Student: The target is a stress-response A/B barrel domain-containing protein from Planctomycetia, possibly just one domain of it: MRTLLAILAISGMLSMTASLRAEEPIIGHMVYFKLKDQSPAAKQKLVEACKKYLTDHEGTVFFAAGVLGESFDRPVNDREWDVALHLVFKNKAAHDKYAVAERHLKFIDENKANWEKVRVFDSEIAPTK

The starting binder is a nanobody, numbered sequentially along its chain: QVQLVESGGGLVQAGGSLTLSCVASGRTDRIYGMGWFRQAPGKEREFVAAIDLLTDSTNYADSVKGRFTISRDDAKNTVYLQMNSLKPEETAVYYCAAARPLLSWRDESSYKYWGQGTQVTVSS

Here is the predicted structure of the unmutated complex.
Amino acid sequence: MRTLLAILAISGMLSMTASLRAEEPIIGHMVYFKLKDQSPAAKQKLVEACKKYLTDHEGTVFFAAGVLGESFDRPVNDREWDVALHLVFKNKAAHDKYAVAERHLKFIDENKANWEKVRVFDSEIAPTK
Amino acid sequence: QVQLVESGGGLVQAGGSLTLSCVASGRTDRIYGMGWFRQAPGKEREFVAAIDLLTDSTNYADSVKGRFTISRDDAKNTVYLQMNSLKPEETAVYYCAAARPLLSWRDESSYKYWGQGTQVTVSS
């Protein structure tokens, strides 16, 4: 009984010390594609490729892909793109594994011929609490 | 398989300019980044410049920033290094390198394919 209590106390202290360390940040990976062929069919083709190849990667917290919202035409809106990809990873390691994954590379191989410009914004997401 | 061939090296006087070219052939559809490294006699190979072919982002070694420019021509599968205001210490063999994903600008291990190199000699 005393030996089991000592083991639990050590485990509790290690748990407390681990929680006092800086946590690895959640990673936002926001990508905006401007296409050479900007037809609705070409935009939809890229959105479908994002869904086919870029979902279900280990450590993904959020996935979305879509087209420029045409009704959003305020002066602050950046409208120089066609397709948006939004991924959130639980940490940098999950992002890095995604970056080299064969499914991700196949997505690039099959689709980059129609990319005029790609902008990539990676962020360390602050916790909400 | 990707093959890289450098050209445009030669002898130039200090303060002069040269343009290096790197032509890629083979599975060039699988190349997402390209860069230049150089090796002076008796020294380790060092990073010079690179370009990410998906985003057009560039990165330069501090020693060449403002004097060297990396650019590309996708129709020719070619990357260029414009070298201005050359210094004698920049005498080296210059190597073109390429990667399918470019994971690091400056780490040689990030580059899978390498050319044979082209000699640049800067006389004082």

Where is the site?

Tutor: It is mostly helical: the target's Asp96, Ala99, Val100, His104, Leu105, Ile108, Asp109 and Lys112, plus Trp115 in a loop and Val118 in a strand. All structures and binding effects here are computed, not measured. Each step mutates the reference, the best design so far.

Student: Would a nanobody with aspartate 29 to tryptophan, arginine 30 to leucine, tyrosine 32 to phenylalanine and arginine 100 to tyrosine beat the starting design?

Tutor: Probably not; it is predicted to fall far short. In CDR1, Asp29 makes a backbone hydrogen bond with the target's Lys112, Arg30 forms a salt bridge with Asp109, and Tyr32 hydrogen-bonds to Asp109 and Leu105's backbone. Arg100 in CDR3 pairs with Glu102 and Asp109. The pose shifts and the replacements all settle against Leu105, which apparently cannot make up for the lost polar bonds.

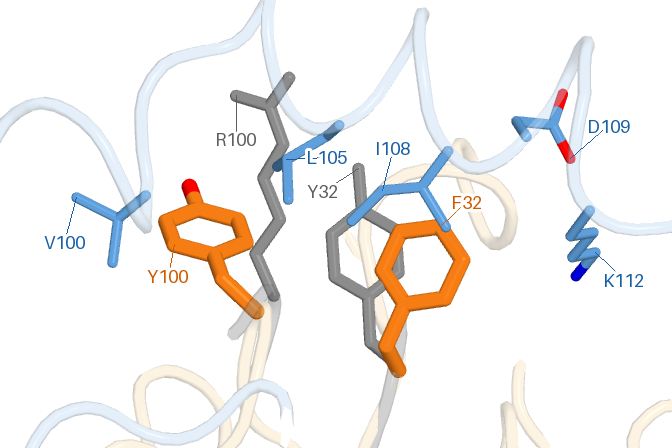
Tyrosine 32 to phenylalanine and arginine 100 to tyrosine near Leu105 and Asp109, with old side chains gray (overlaid on the new pose), new ones orange and target residues blue. Only one of the repeated predictions is pictured each time, with dashes for its possible hydrogen bonds; only those that persist from model to model count as bonds in the text.

Student: Is threonine 28 to glutamate, aspartate 29 to asparagine, arginine 30 to leucine and leucine 54 to histidine worth pursuing?

Tutor: No, predicted binding is far worse, with no reliable pose. Thr28 has no steady contact to lose, but Arg30's charge goes, and CDR2's Leu54, nestled against the target's Ile108, Lys112 and Trp115, turns polar. Either might matter.

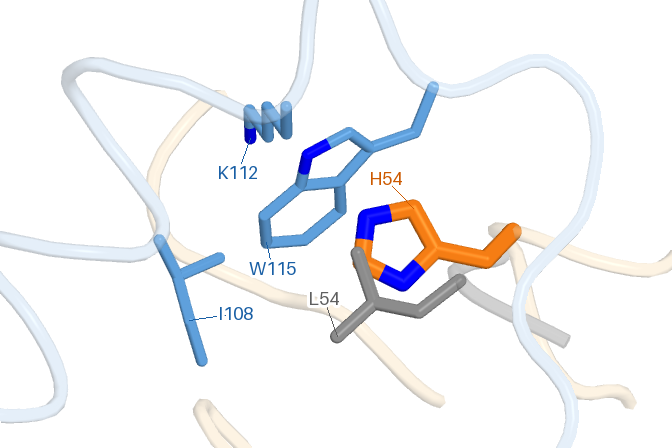
Leucine 54 to histidine beside the target's Ile108, Lys112 and Trp115.

Student: I only have budget for improvements. Does aspartate 29 to glutamate, arginine 30 to tyrosine and leucine 54 to asparagine qualify?

Tutor: It doesn't; computed binding plunges, and the nanobody's placement is uncertain. Position 29 stays acidic, but tyrosine cannot replace Arg30's salt bridge, and asparagine seems ill suited to Leu54's greasy surroundings.

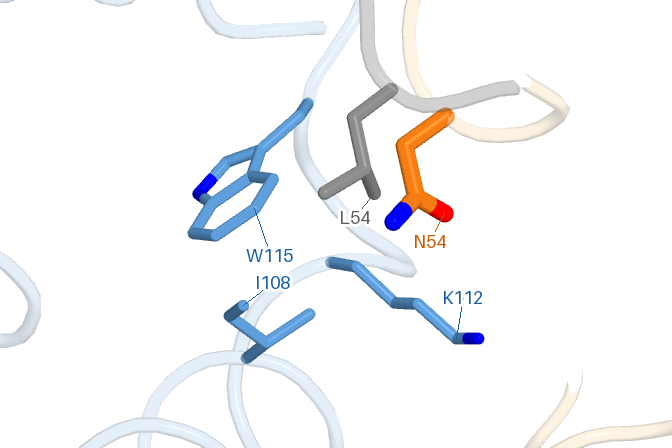
Leucine 54 to asparagine near the target's Ile108, Lys112 and Trp115.

Student: Would arginine 30 to serine, tyrosine 32 to phenylalanine and alanine 99 to aspartate outdo the reference?

Tutor: Probably not; it is expected to trail badly, and no trustworthy complex emerges. The binder's Ala99, in CDR3, has no steady contact. The other mutations remove a charge and a hydroxyl that both engage the target's Asp109, a plausible cause.

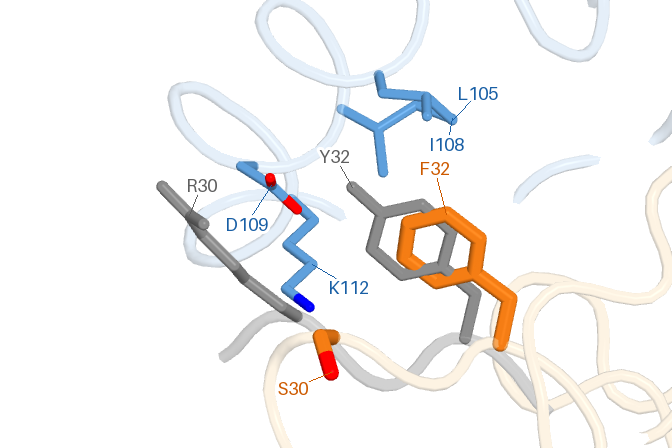
Arginine 30 to serine and tyrosine 32 to phenylalanine around the target's Asp109 and Lys112.

Student: Should I pursue arginine 30 to histidine, leucine 54 to tryptophan and proline 101 to tyrosine?

Tutor: No, modelled binding is far weaker, and the pose is unresolved. Mostly neutral histidine is a poor partner for the target's Asp109, while larger rings replace Leu54 and CDR3's Pro101, which rests on Leu105. This step cannot separate their effects.

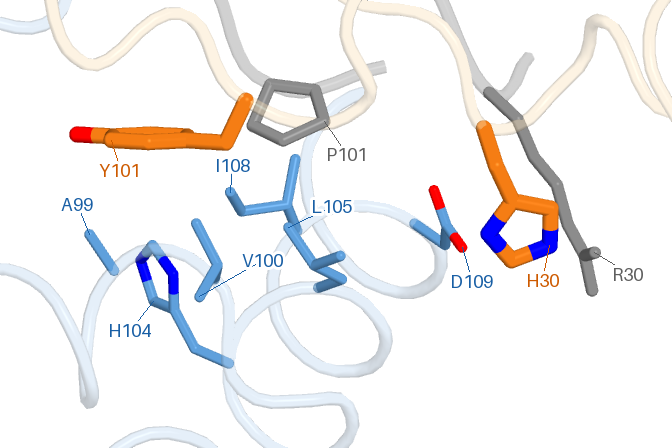
Proline 101 to tyrosine and arginine 30 to histidine near the target's His104, Leu105 and Asp109.

Student: Does threonine 28 to aspartate, tyrosine 32 to lysine and arginine 100 to glutamate earn a place in my budget?

Tutor: It doesn't; predicted binding drops steeply, without a dependable pose. Tyr32's ring no longer covers the target's Ile108 and Lys112, and reversing Arg100's charge would likely turn attraction to Glu102 and Asp109 into repulsion.

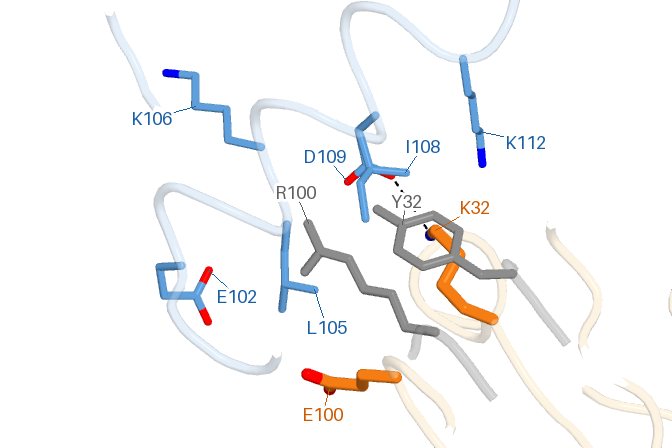
Tyrosine 32 to lysine and arginine 100 to glutamate near the target's Glu102, Asp109 and Lys112.

Student: If leucine 103 to tyrosine were built, would it beat the reference?

Tutor: Probably not; it is predicted to fall short. This CDR3 leucine leans on the target's Val100. Tyrosine reaches Ala99 too, but the binder's Tyr32 loses its bond to Leu105's backbone. Perhaps the ring fits awkwardly.

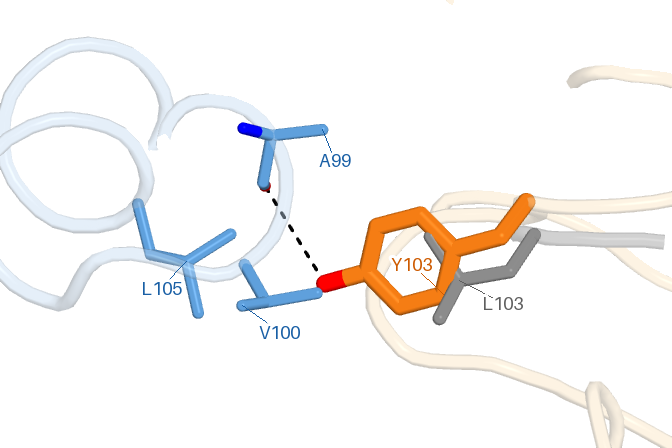
Leucine 103 to tyrosine beside the target's Ala99, Val100 and Leu105.

Student: Is proline 101 to tyrosine worth pursuing by itself?

Tutor: Yes, it is predicted to bind better and becomes the reference. Proline touches only the target's Leu105, whereas tyrosine spreads across Ala99, His104, Leu105 and Ile108. Covering that largely nonpolar surface seems to outweigh losing Tyr32's bond to Leu105 and Arg100's bridge to Glu102. The binder's Leu103 also moves from Val100 to Asp96. The earlier loss with this tyrosine therefore probably involved its companions.

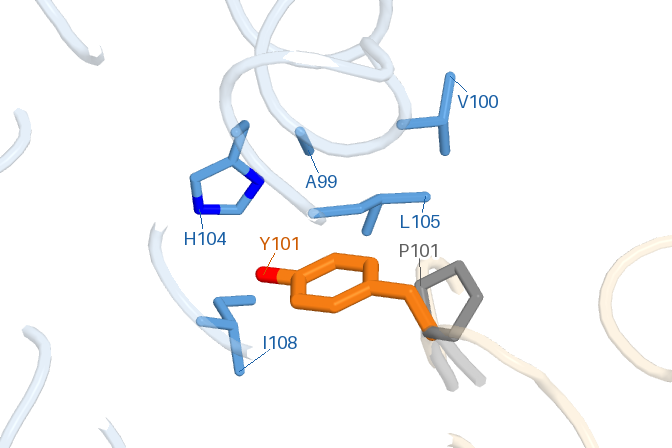
Proline 101 to tyrosine against the target's Ala99, His104, Leu105 and Ile108.

Student: Does leucine 103 to histidine qualify for funding?

Tutor: It doesn't; computed binding goes down. Histidine lies against the target's Val100 instead of Asp96. Together with the tyrosine result, this suggests the position prefers an aliphatic chain to a polar ring.

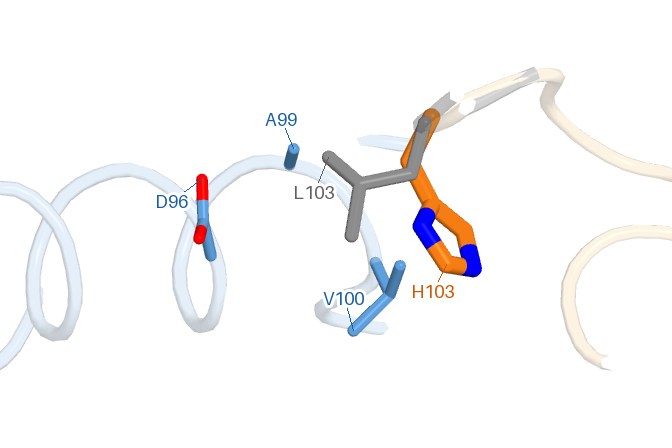
Leucine 103 to histidine near the target's Asp96, Ala99 and Val100.

Student: Would arginine 30 to lysine, leucine 53 to phenylalanine and leucine 54 to isoleucine beat the reference?

Tutor: Most likely, yes; predicted binding improves, and all three carry forward. Lys30 keeps the salt bridge to the target's Asp109. In CDR2, position 53 previously lacks steady contact but now makes a backbone hydrogen bond with Lys112, while Ile54 keeps Ile108 and trades Lys112 for Val118. A snugger loop may offset framework Arg72 approaching the like-charged Lys112, though no single mutation can take credit.

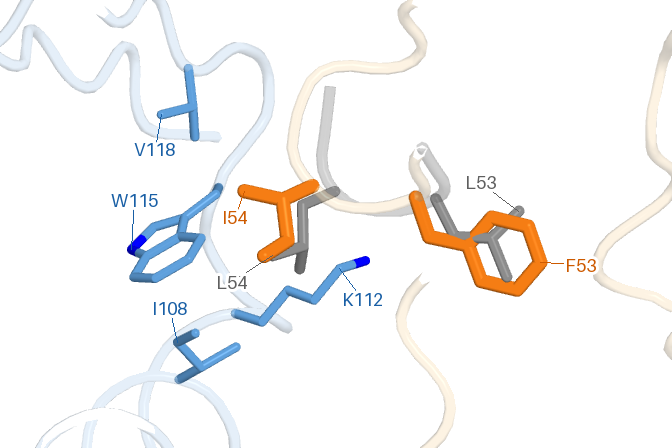
Leucine 53 to phenylalanine and leucine 54 to isoleucine near the target's Ile108, Lys112 and Val118.

Student: Is there promise in isoleucine 54 to leucine, arginine 100 to glutamine, tyrosine 101 to glutamine and leucine 103 to methionine?

Tutor: No, expected binding is far poorer, with no credible pose. Positions 54 and 103 stay hydrophobic, but the glutamines remove Arg100's bridge to the target's Asp109 and Tyr101's broad packing, the likelier causes.

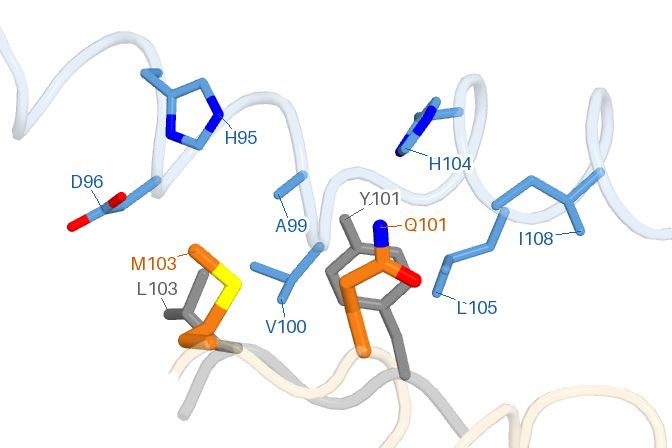
Tyrosine 101 to glutamine and leucine 103 to methionine near the target's Asp96, His104 and Leu105.

Student: Can I justify spending on aspartate 29 to proline, serine 57 to arginine, arginine 106 to lysine and serine 110 to threonine?

Tutor: You can; predicted binding rises, making this the reference. None of these positions, spread over the three CDRs, steadily touches the target before or after. The binder's Lys30 swaps its salt bridge for a hydrogen bond to Asp109's backbone, and Ile54 eases off Ile108. These contacts don't explain the gain.

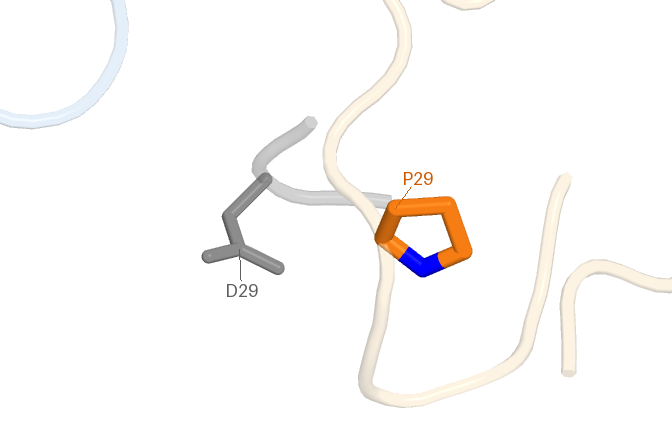
Aspartate 29 to proline, with the old binder overlaid on the new pose and no target residue close enough to draw.

Student: Would arginine 100 to lysine come out ahead?

Tutor: Probably not; it is computed to fall far behind. Lysine still touches the target's Leu105 but pairs with Glu102 instead of Asp109, and the binder's Lys30 loses its hydrogen bond. Charge alone appears insufficient; arginine's longer reach and forked tip probably suit Asp109.

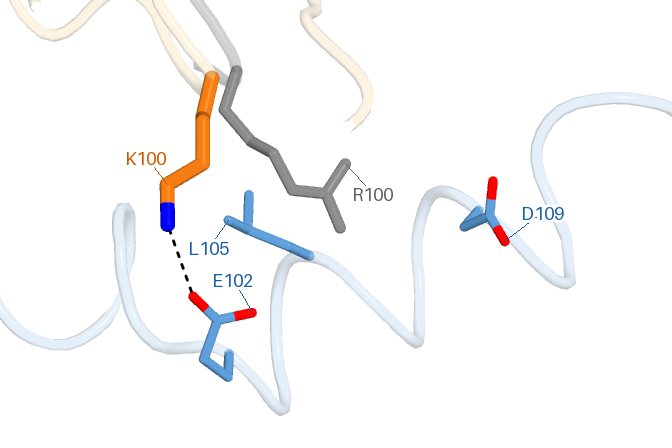
Arginine 100 to lysine among the target's Glu102, Leu105 and Asp109.

Student: Is lysine 30 to serine, tyrosine 32 to phenylalanine, tyrosine 101 to proline and serine 109 to lysine worth following up?

Tutor: No, it is predicted to bind worse. Ser30 only grazes the target, Phe32 still packs but cannot hydrogen-bond to Asp109, and Pro101 retains just Leu105. The binder's position 109 makes no steady contact either way. The losses may well add up.

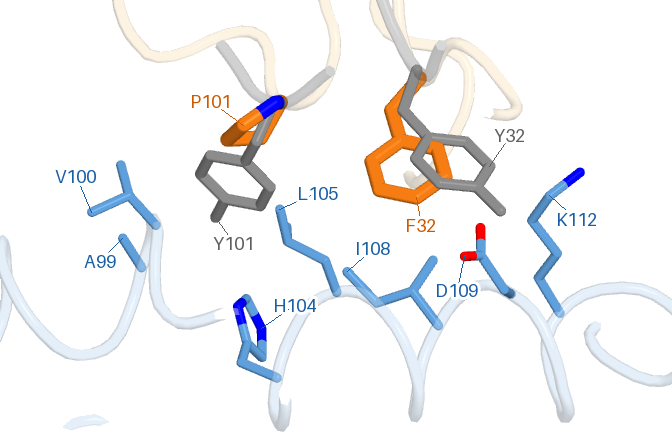
Tyrosine 32 to phenylalanine and tyrosine 101 to proline along the target's His104, Leu105, Ile108 and Asp109.

Student: Does alanine 99 to aspartate alone merit the expense?

Tutor: It doesn't; predicted binding is about flat, so the reference stays. Neither side chain steadily meets the target. The binder's Lys30 loses its bond to Asp109's backbone, suggesting that bond contributes little.

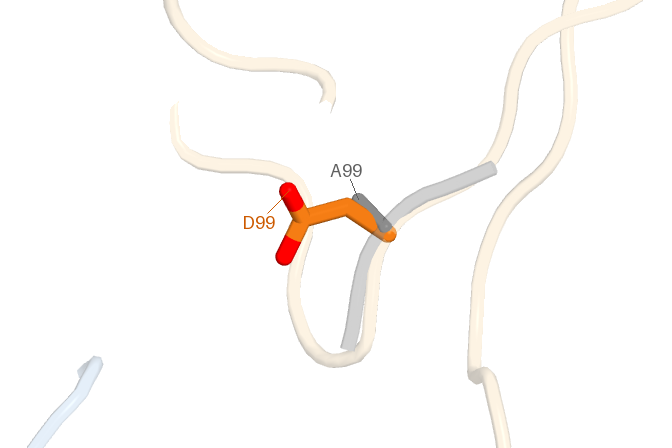
Alanine 99 to aspartate, with no target residue near enough to draw.

Student: Would isoleucine 54 to leucine, threonine 55 to valine and arginine 100 to methionine overtake the reference?

Tutor: Probably not; modelled binding is far lower. Leu54 sits on the target's Ile108 and Lys112, which Ile54 merely brushes, while Val55 gives up threonine's faint touch on Val118. Met100 keeps Leu105 but cannot bridge to Asp109, the likeliest cause given the lysine result.

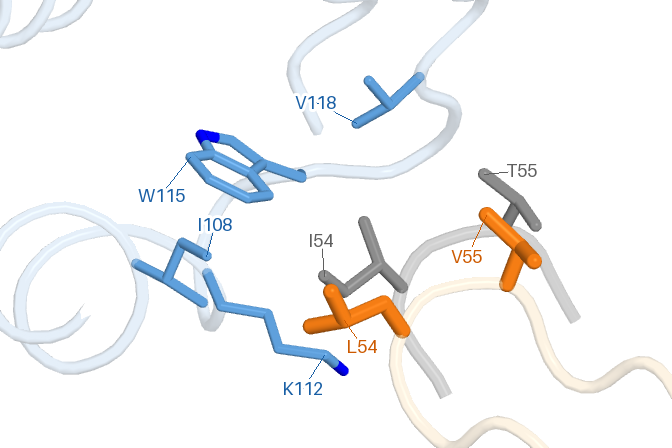
Isoleucine 54 to leucine and threonine 55 to valine near the target's Ile108, Lys112 and Val118.

Student: Is tyrosine 32 to aspartate worth pursuing?

Tutor: No, it is expected to bind worse. Aspartate gains a salt bridge with the target's Lys112, but abandons the ring's packing on Ile108 and Lys112, and replaces a hydrogen bond to Asp109 with a probably repulsive negative charge.

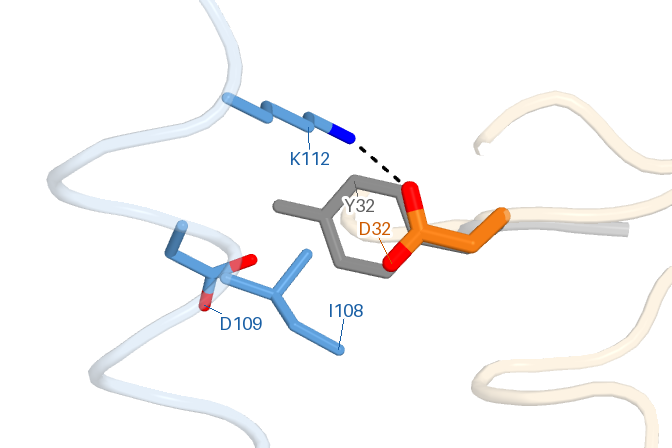
Tyrosine 32 to aspartate beside the target's Ile108, Asp109 and Lys112.

Student: Which design comes out best overall?

Tutor: The current reference, with a confidently modelled interface and far better predicted binding than the start. It carries Pro29, Lys30, Phe53, Ile54, Arg57, Tyr101, Lys106 and Thr110: QVQLVESGGGLVQAGGSLTLSCVASGRTPKIYGMGWFRQAPGKEREFVAAIDFITDRTNYADSVKGRFTISRDDAKNTVYLQMNSLKPEETAVYYCAAARYLLSWKDESTYKYWGQGTQVTVSS

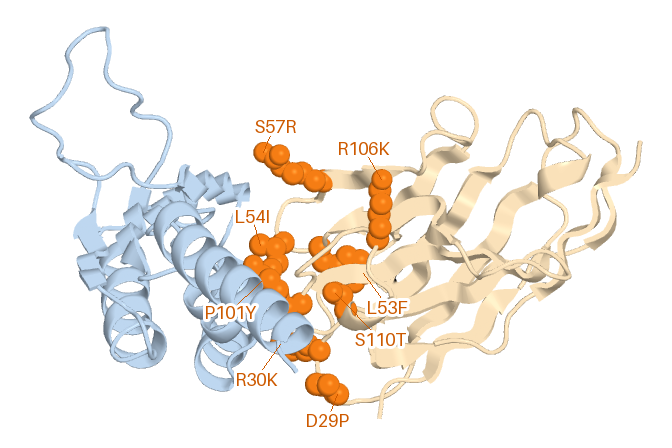
The whole final complex, with the target pale blue, the binder pale orange and side chains differing from the start as orange spheres.

Student: So what does this target want?

Tutor: The predictions favor engaging its Asp109 while covering the nonpolar surface alongside. On the binder, that means arginine at 100 for the salt bridge, tyrosine at 32 to hydrogen-bond to Asp109 and lie on Ile108 and Lys112, and tyrosine at 101 across Ala99, His104, Leu105 and Ile108. Leucine suits 103, against Asp96 and Val100. Less certainly, since these are only changed in groups, they favor a basic residue at 30 and hydrophobic ones at 53 and 54, with Phe53 making a backbone bond with Lys112. They argue against acids facing Asp109, polar rings at 103, and replacing Arg100, even with lysine.